Designing a minibinder against a GIY-YIG domain-containing protein

The target is a GIY-YIG domain-containing protein from Spirochaetia.

Target sequence: MNSRTSSPSSTSSVYFLYIIRTSSNTLYTGITTDLERRWKEHSRLKAGSKYLKAVRPQELVAAWLLETDETTDIPVRSLASKLESKVKSLDREQKLQLIQRPSRIKRFDECQVCRCKSIHASRRRAIEKLI

Starting binder: MTVDELLELMGKAGDNMLEMRKKMLKMLYEKVFEKNGEAAKELIAIAKKLQSLYAIYLEKFENGESTDEIDDEIEKTKDEFYDLAEEEIKKINQ

Backbone model:
Amino acid sequence: MNSRTSSPSSTSSVYFLYIIRTSSNTLYTGITTDLERRWKEHSRLKAGSKYLKAVRPQELVAAWLLETDETTDIPVRSLASKLESKVKSLDREQKLQLIQRPSRIKRFDECQVCRCKSIHASRRRAIEKLI
Amino acid sequence: MTVDELLELMGKAGDNMLEMRKKMLKMLYEKVFEKNGEAAKELIAIAKKLQSLYAIYLEKFENGESTDEIDDEIEKTKDEFYDLAEEEIKKINQ
């Protein structure tokens, strides 16, 4: 009986990459398996990242769904983590260009081997209303 | 249609520009409108198409219907807008 072979998060077929504009007008990049839960965590004083506890999240300015299929050997978590690092390394103007044109996420190698779909602004506005 | 109205229309179509870039983009688009009236008309037409697509999106979203097809068309149409705008801005700087 193989009751456990790996962490559920390491075998997840779906990840989100997101960018949050803060109360200090800075841009915070993160990844998660559950965008709605993560937004709620960041919005609460006791949960979320230490940075977003100090400066409040204002707007979910961009988000992408990252998804692998059964033919991809690379875990989506690994792809999401690499993409997160690359997006974090962008300067502010580069991040603003990506936020303006979310389809440009597909220029990254990680989005050549998995599906990367932007989350529409209306959906992001609905997520922001979750407490 | 003025550039201010164009930027407002893009915002209503779900493509909200960040506040800090809006002034710079307004200045650049005003030069495009001045120099190339045909491009200005095309940009306006694309923005109006985005508004119509967004209205369809909102109806589907409110009704719990799938938005996958309309999302894809909105993204494609946004890219058409910005491709044209960037090309025309490059011509101004040449």

Every structure and outcome here is computed, and none rests on a binding measurement.

1. Asp15Trp/Asp79Gly is a poorer predicted binder than the start, which remains the running best. Binder Asp15 only grazes target Gln100, but Asp79 forms a salt bridge with target Arg101 and hydrogen bonds to Arg101 and Ser103. Glycine has no carboxylate and tends to destabilize helices, which may explain the loss, although the variant cannot be placed reliably.

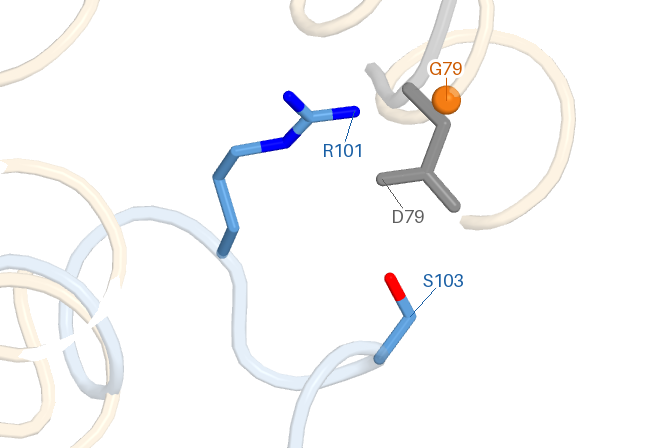
Asp79Gly overlaid on the earlier pose, with the old side chain gray, the new orange, and target Arg101 and Ser103 blue. The close-ups each come from a single predicted structure, whose polar contacts are dashed; some don't hold up in repeat predictions, and the text doesn't count them.

2. Asp15Ala/Met17Leu is predicted to strengthen binding and becomes the running best. Both loop positions give up a faint contact with target Gln100. Between them, binder Asn16 now packs against target Ile99 and hydrogen bonds to its backbone and to Arg124, while binder Tyr57 leaves target Ser122. The pair may help indirectly, by repositioning the loop.

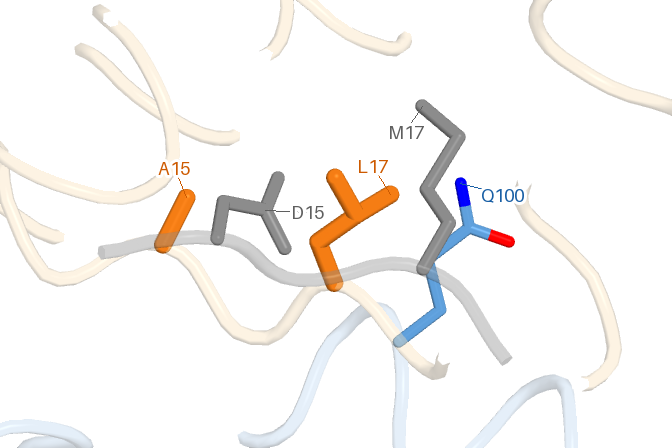
Asp15Ala/Met17Leu beside target Gln100.

3. Leu25Val/Glu86Lys brings a large predicted loss. Binder Leu25 hardly reaches target Gln100, whereas Glu86, on helix 4, pairs with target Arg101. Lysine would put like charges together, a plausible cause, but no dependable pose emerges and the substitutions are not separated.

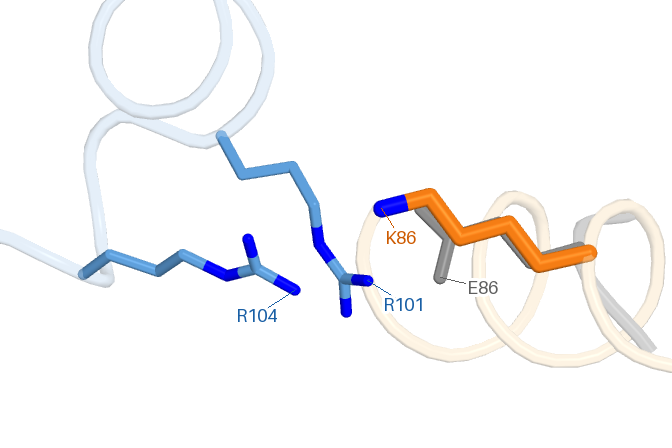
Glu86Lys on the earlier pose, with target Arg101 and Arg104.

4. Tyr57Asn/Leu58Phe is predicted to weaken binding greatly. On helix 3, binder Tyr57 lies against target His120 and Leu58 brushes target Ser122. Asparagine removes a broad packing surface while phenylalanine adds bulk next door. Either could be responsible, as the new binding mode is uncertain.

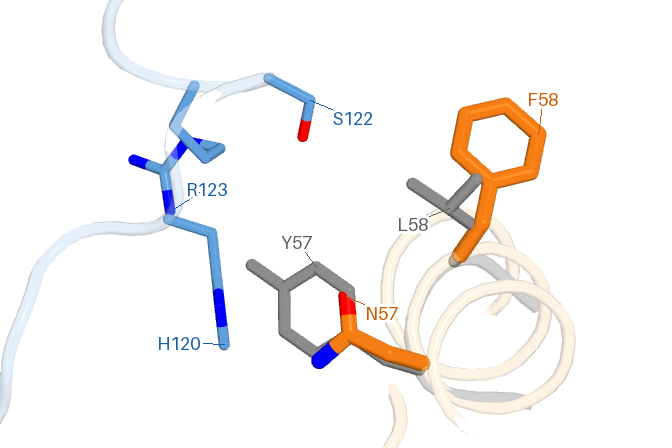
Tyr57Asn/Leu58Phe on the earlier pose, with target His120, Ser122 and Arg123.

5. Asn16Gln/Glu75Pro is a far poorer predicted binder. In the running best, Asn16 hydrogen bonds to target Arg124 and the backbone of Val61 and Ile99, and Glu75 to target Ser118. Glutamine keeps the amide, but proline removes the acid and may kink helix 4. No reliable pose is available to check this.

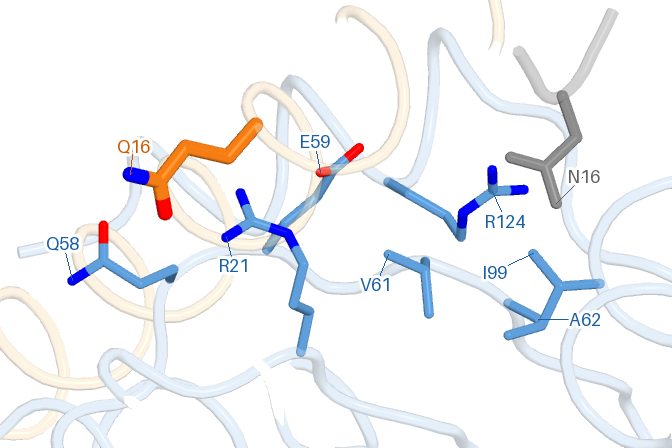
Asn16Gln on the earlier pose, with target residues including Val61, Ile99 and Arg124.

6. Leu28Glu yields a predicted gain and is carried forward. Neither side chain at this helix 2 position touches the target consistently, so contacts do not explain the result. Extra negative charge may suit the target's basic surface.

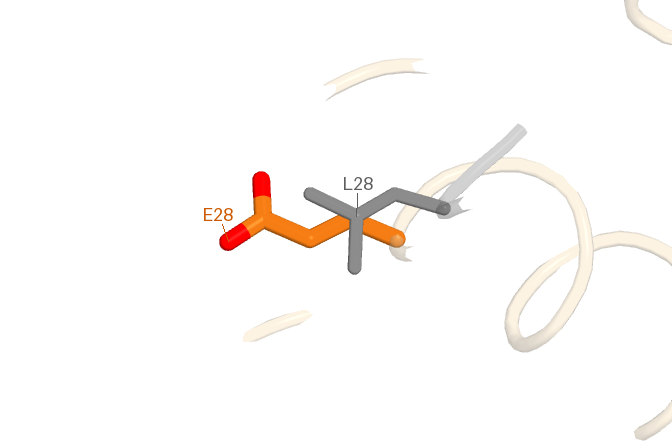
Leu28Glu, with no target residue close enough to draw.

7. Tyr57Phe/Lys78Trp is a far better predicted binder and takes over as the running best. Binder Phe57 keeps the packing against target His120 and adds Arg123, while position 78 has no lasting target contact before or after. Binder Leu25, Phe61 and Thr67 also engage target Gln100, Ser122 and Arg123, respectively, and Met20 leaves target Arg21. The binder seems to seat more closely, but neither substitution can be credited alone.

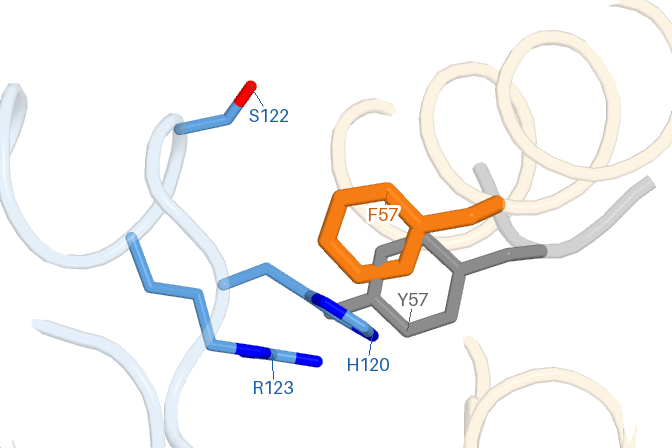
Tyr57Phe with target His120, Ser122 and Arg123.

8. Tyr54Phe is predicted to weaken binding. The binder's ring still rests on target His120, but its hydrogen bonds to the side chain and backbone of target Ser122 vanish, and binder Phe57 loses target Arg123. Since only a hydroxyl is removed, that group probably helps anchor helix 3.

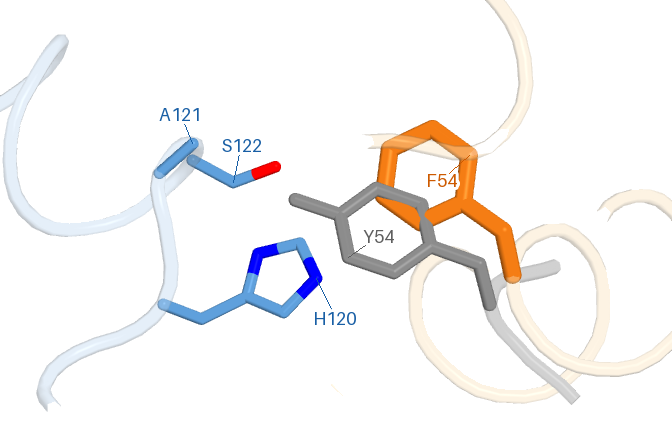
Tyr54Phe with target His120, Ala121 and Ser122.

9. With Phe61Leu comes a predicted loss. Binder Phe61 covers target Ser122 and Arg123, whereas leucine holds neither. Binder Phe57 and Thr67 lose Arg123 too, suggesting that the large, flat ring supports a whole cluster of contacts.

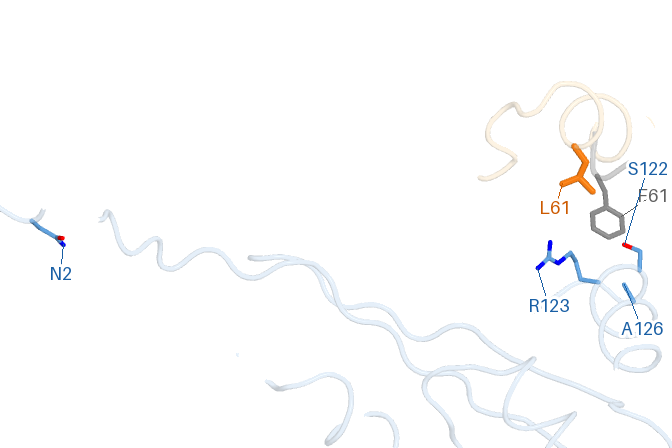
Phe61Leu with target residues including Ser122, Arg123 and Ala126.

10. Met20Leu/Phe61Ile is a poorer predicted binder. Binder position 20 loses its packing against target Leu96, and position 61 again loses target Ser122 and Arg123. Both replacements stay hydrophobic but are shorter, so reach and shape appear to matter, though each one's share is unknown.

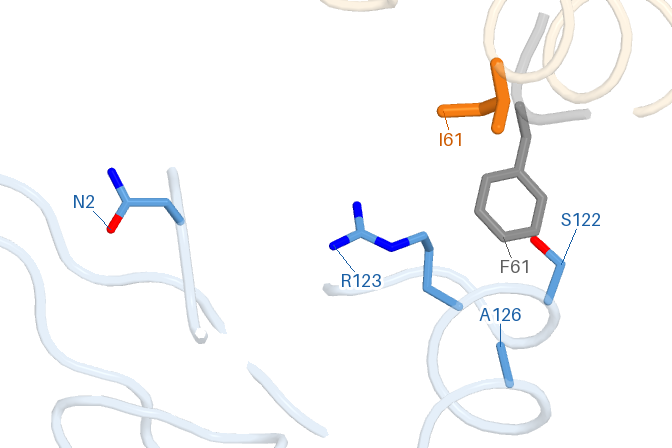
Phe61Ile with target residues including Ser122, Arg123 and Ala126.

11. Asn16Ile/Asp79Tyr produces a large predicted loss and no trustworthy pose. Isoleucine lacks the amide with which binder Asn16 bonds to target Ile99 and Arg124, and tyrosine lacks the charge that pairs Asp79 with target Arg101. Two polar anchors are probably lost together.

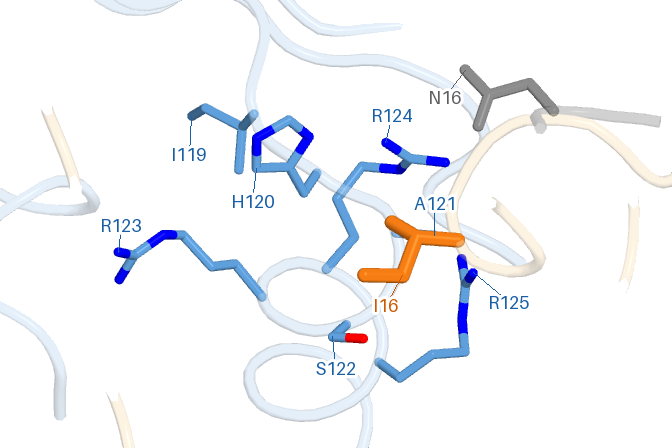
Asn16Ile on the earlier pose, with target residues including Arg123, Arg124 and Arg125.

12. Tyr82Glu is predicted to weaken binding sharply. Binder Tyr82 packs against target Gln100 and Arg101. Glutamate keeps Arg101 and forms salt bridges with it and Arg104, but the pose shifts: binder Leu25 loses Gln100, and Tyr54 loses its bonds to target Ser122. New loop contacts do not compensate. The ring seems to set the binder's position in a way that added charge cannot.

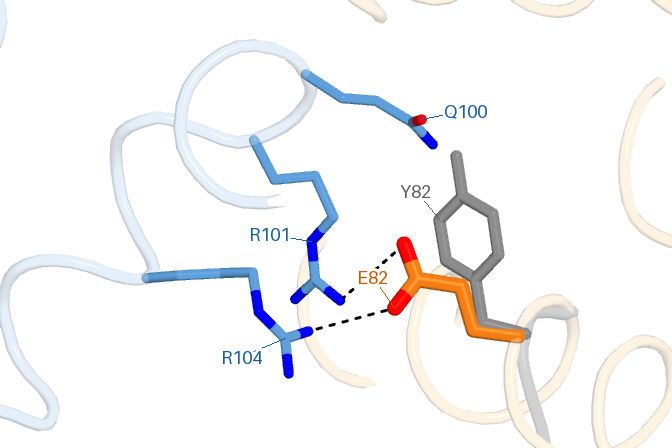
Tyr82Glu with target Gln100, Arg101 and Arg104, the old binder laid onto the new pose.

13. Asn16Gln/Arg21Asn leaves predicted binding about the same and is not adopted. Binder Gln16 gives up the bond to target Ile99's backbone but hydrogen bonds to target Glu59, Arg124 and Arg125 and packs against Val61 and Ile99. Binder position 21 loses its salt bridge with target Glu93 and only skims Leu96 and Gln100. Gains and losses may cancel. Glutamine's tolerance here makes proline the likelier cause in design 5.

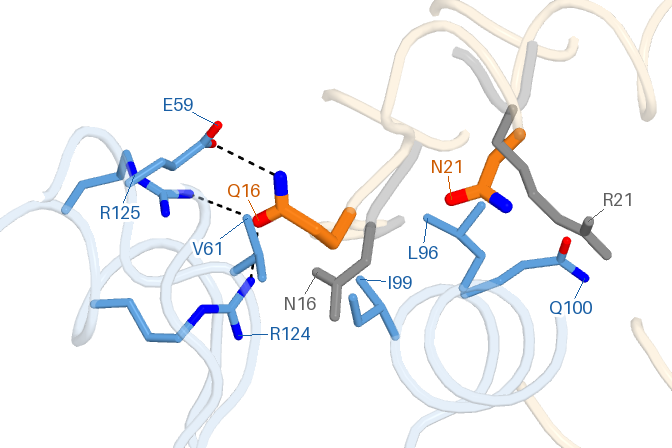
Asn16Gln/Arg21Asn with target residues including Glu59, Leu96, Gln100 and Arg124.

14. Phe57His/Tyr82Asn is a much poorer predicted binder. Binder position 57 trades packing against target His120 and Arg123 for a hydrogen bond to Ser118, and Asn82 scarcely reaches target Arg101. The pose moves, detaching binder Met20 and Leu25 from target Leu96 and Gln100. Smaller, more polar side chains apparently cannot replace these two rings together.

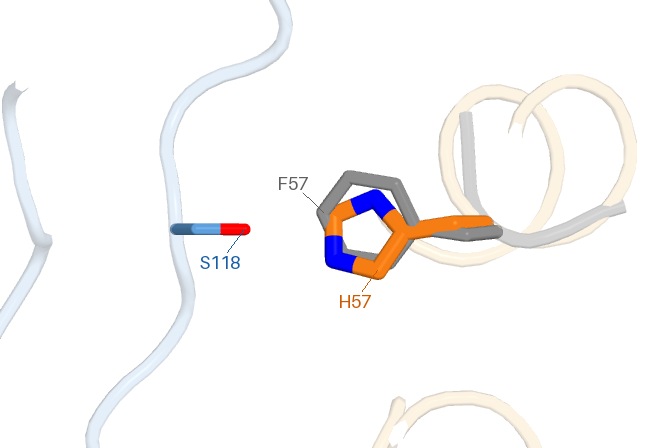
Phe57His with target Ser118, the old binder laid onto the new pose.

15. For Leu18Glu/Phe61Leu, the predicted loss is large and the placement unresolved. Binder Leu18 sits against target Val61 and Ile99, a nonpolar patch ill suited to a carboxylate. Phe61Leu, which gives up the ring on target Ser122 and Arg123, cost less alone, so the glutamate probably adds to the damage.

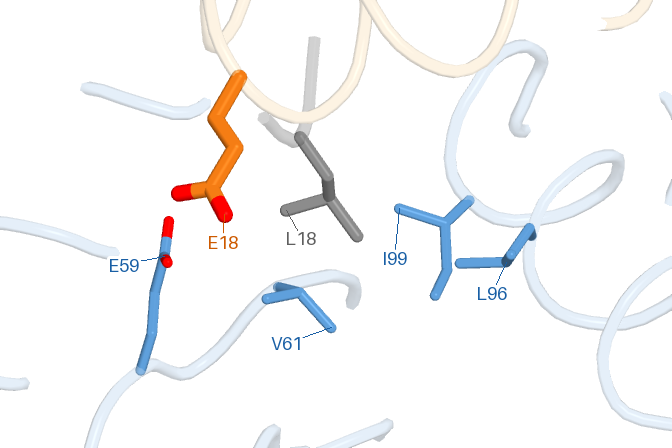
Leu18Glu on the earlier pose, with target Glu59, Val61, Leu96 and Ile99.

16. Asp71His/Asp83Glu is predicted to weaken binding severely. Binder Asp71 pairs with target Lys117 and hydrogen bonds to His120, while Asp83 pairs with target Arg101. Histidine removes one negative charge and glutamate extends the other's reach. The lost charge looks more suspect, but no credible pose settles it.

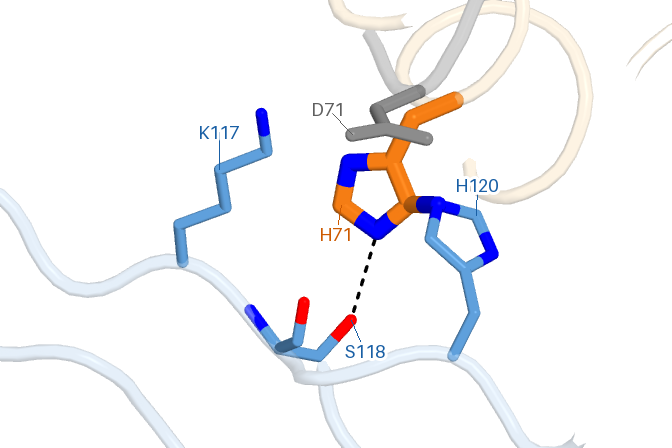
Asp71His with target Lys117, Ser118 and His120.

17. Leu25Gln/Thr67Ile is a far poorer predicted binder. Binder Leu25 packs against target Gln100, and the loop residue Thr67 hydrogen bonds to target Arg123. Making the first polar and the second nonpolar may spoil both contacts, though the variant's position is too uncertain to tell.

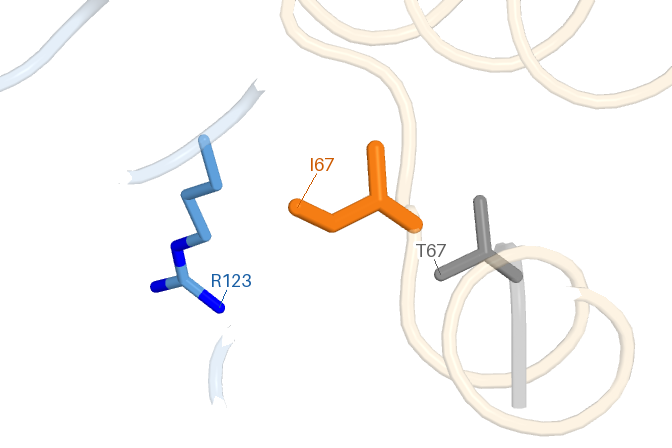
Thr67Ile with target Arg123.

The best overall is design 7, which carries Asp15Ala/Met17Leu/Leu28Glu/Tyr57Phe/Lys78Trp. It is a far better predicted binder than the start, with a confidently modelled interface.

Final binder: MTVDELLELMGKAGANLLEMRKKMLKMEYEKVFEKNGEAAKELIAIAKKLQSLYAIFLEKFENGESTDEIDDEIEKTWDEFYDLAEEEIKKINQ

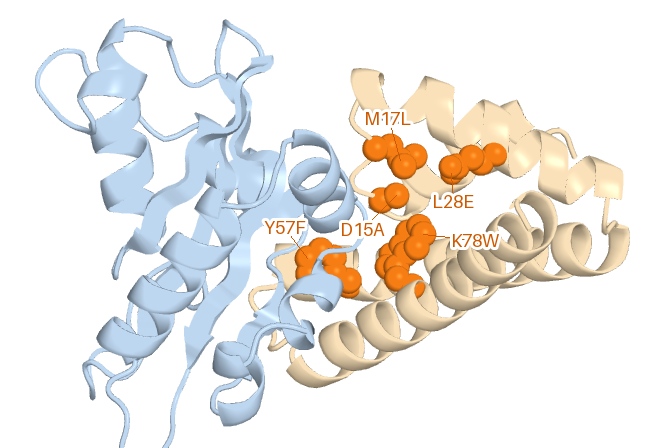
The final complex, with the target pale blue, the binder pale orange and side chains that differ from the start as orange spheres.

The predictions favor aromatic side chains against target His120, Ser122 and Arg123: binder Tyr54 with its hydroxyl, Phe57 and Phe61, supported by a hydrogen bond from Thr67. Binder Tyr82 supplies another ring against target Gln100 and Arg101. Single substitutions give the firmest evidence for positions 54, 61 and 82.

They also favor acids along helix 4, with binder Asp68 and Asp71 facing target Lys117, Glu75 facing Lys106, and Asp79, Asp83 and Glu86 around Arg101 and Arg104. This evidence comes from contacts and paired substitutions. Toward target Val61, Leu96, Ile99 and Gln100, the preferred binder offers nonpolar Leu18, Met20 and Leu25, an amide at 16, and Arg21 reaching target Glu93.

The predictions argue against shrinking the rings, removing or reversing the acids, putting glycine or proline in helix 4, and making the packing leucines polar. A new salt bridge need not repay lost packing, and positions without steady target contact, such as 28, can still offer a predicted gain.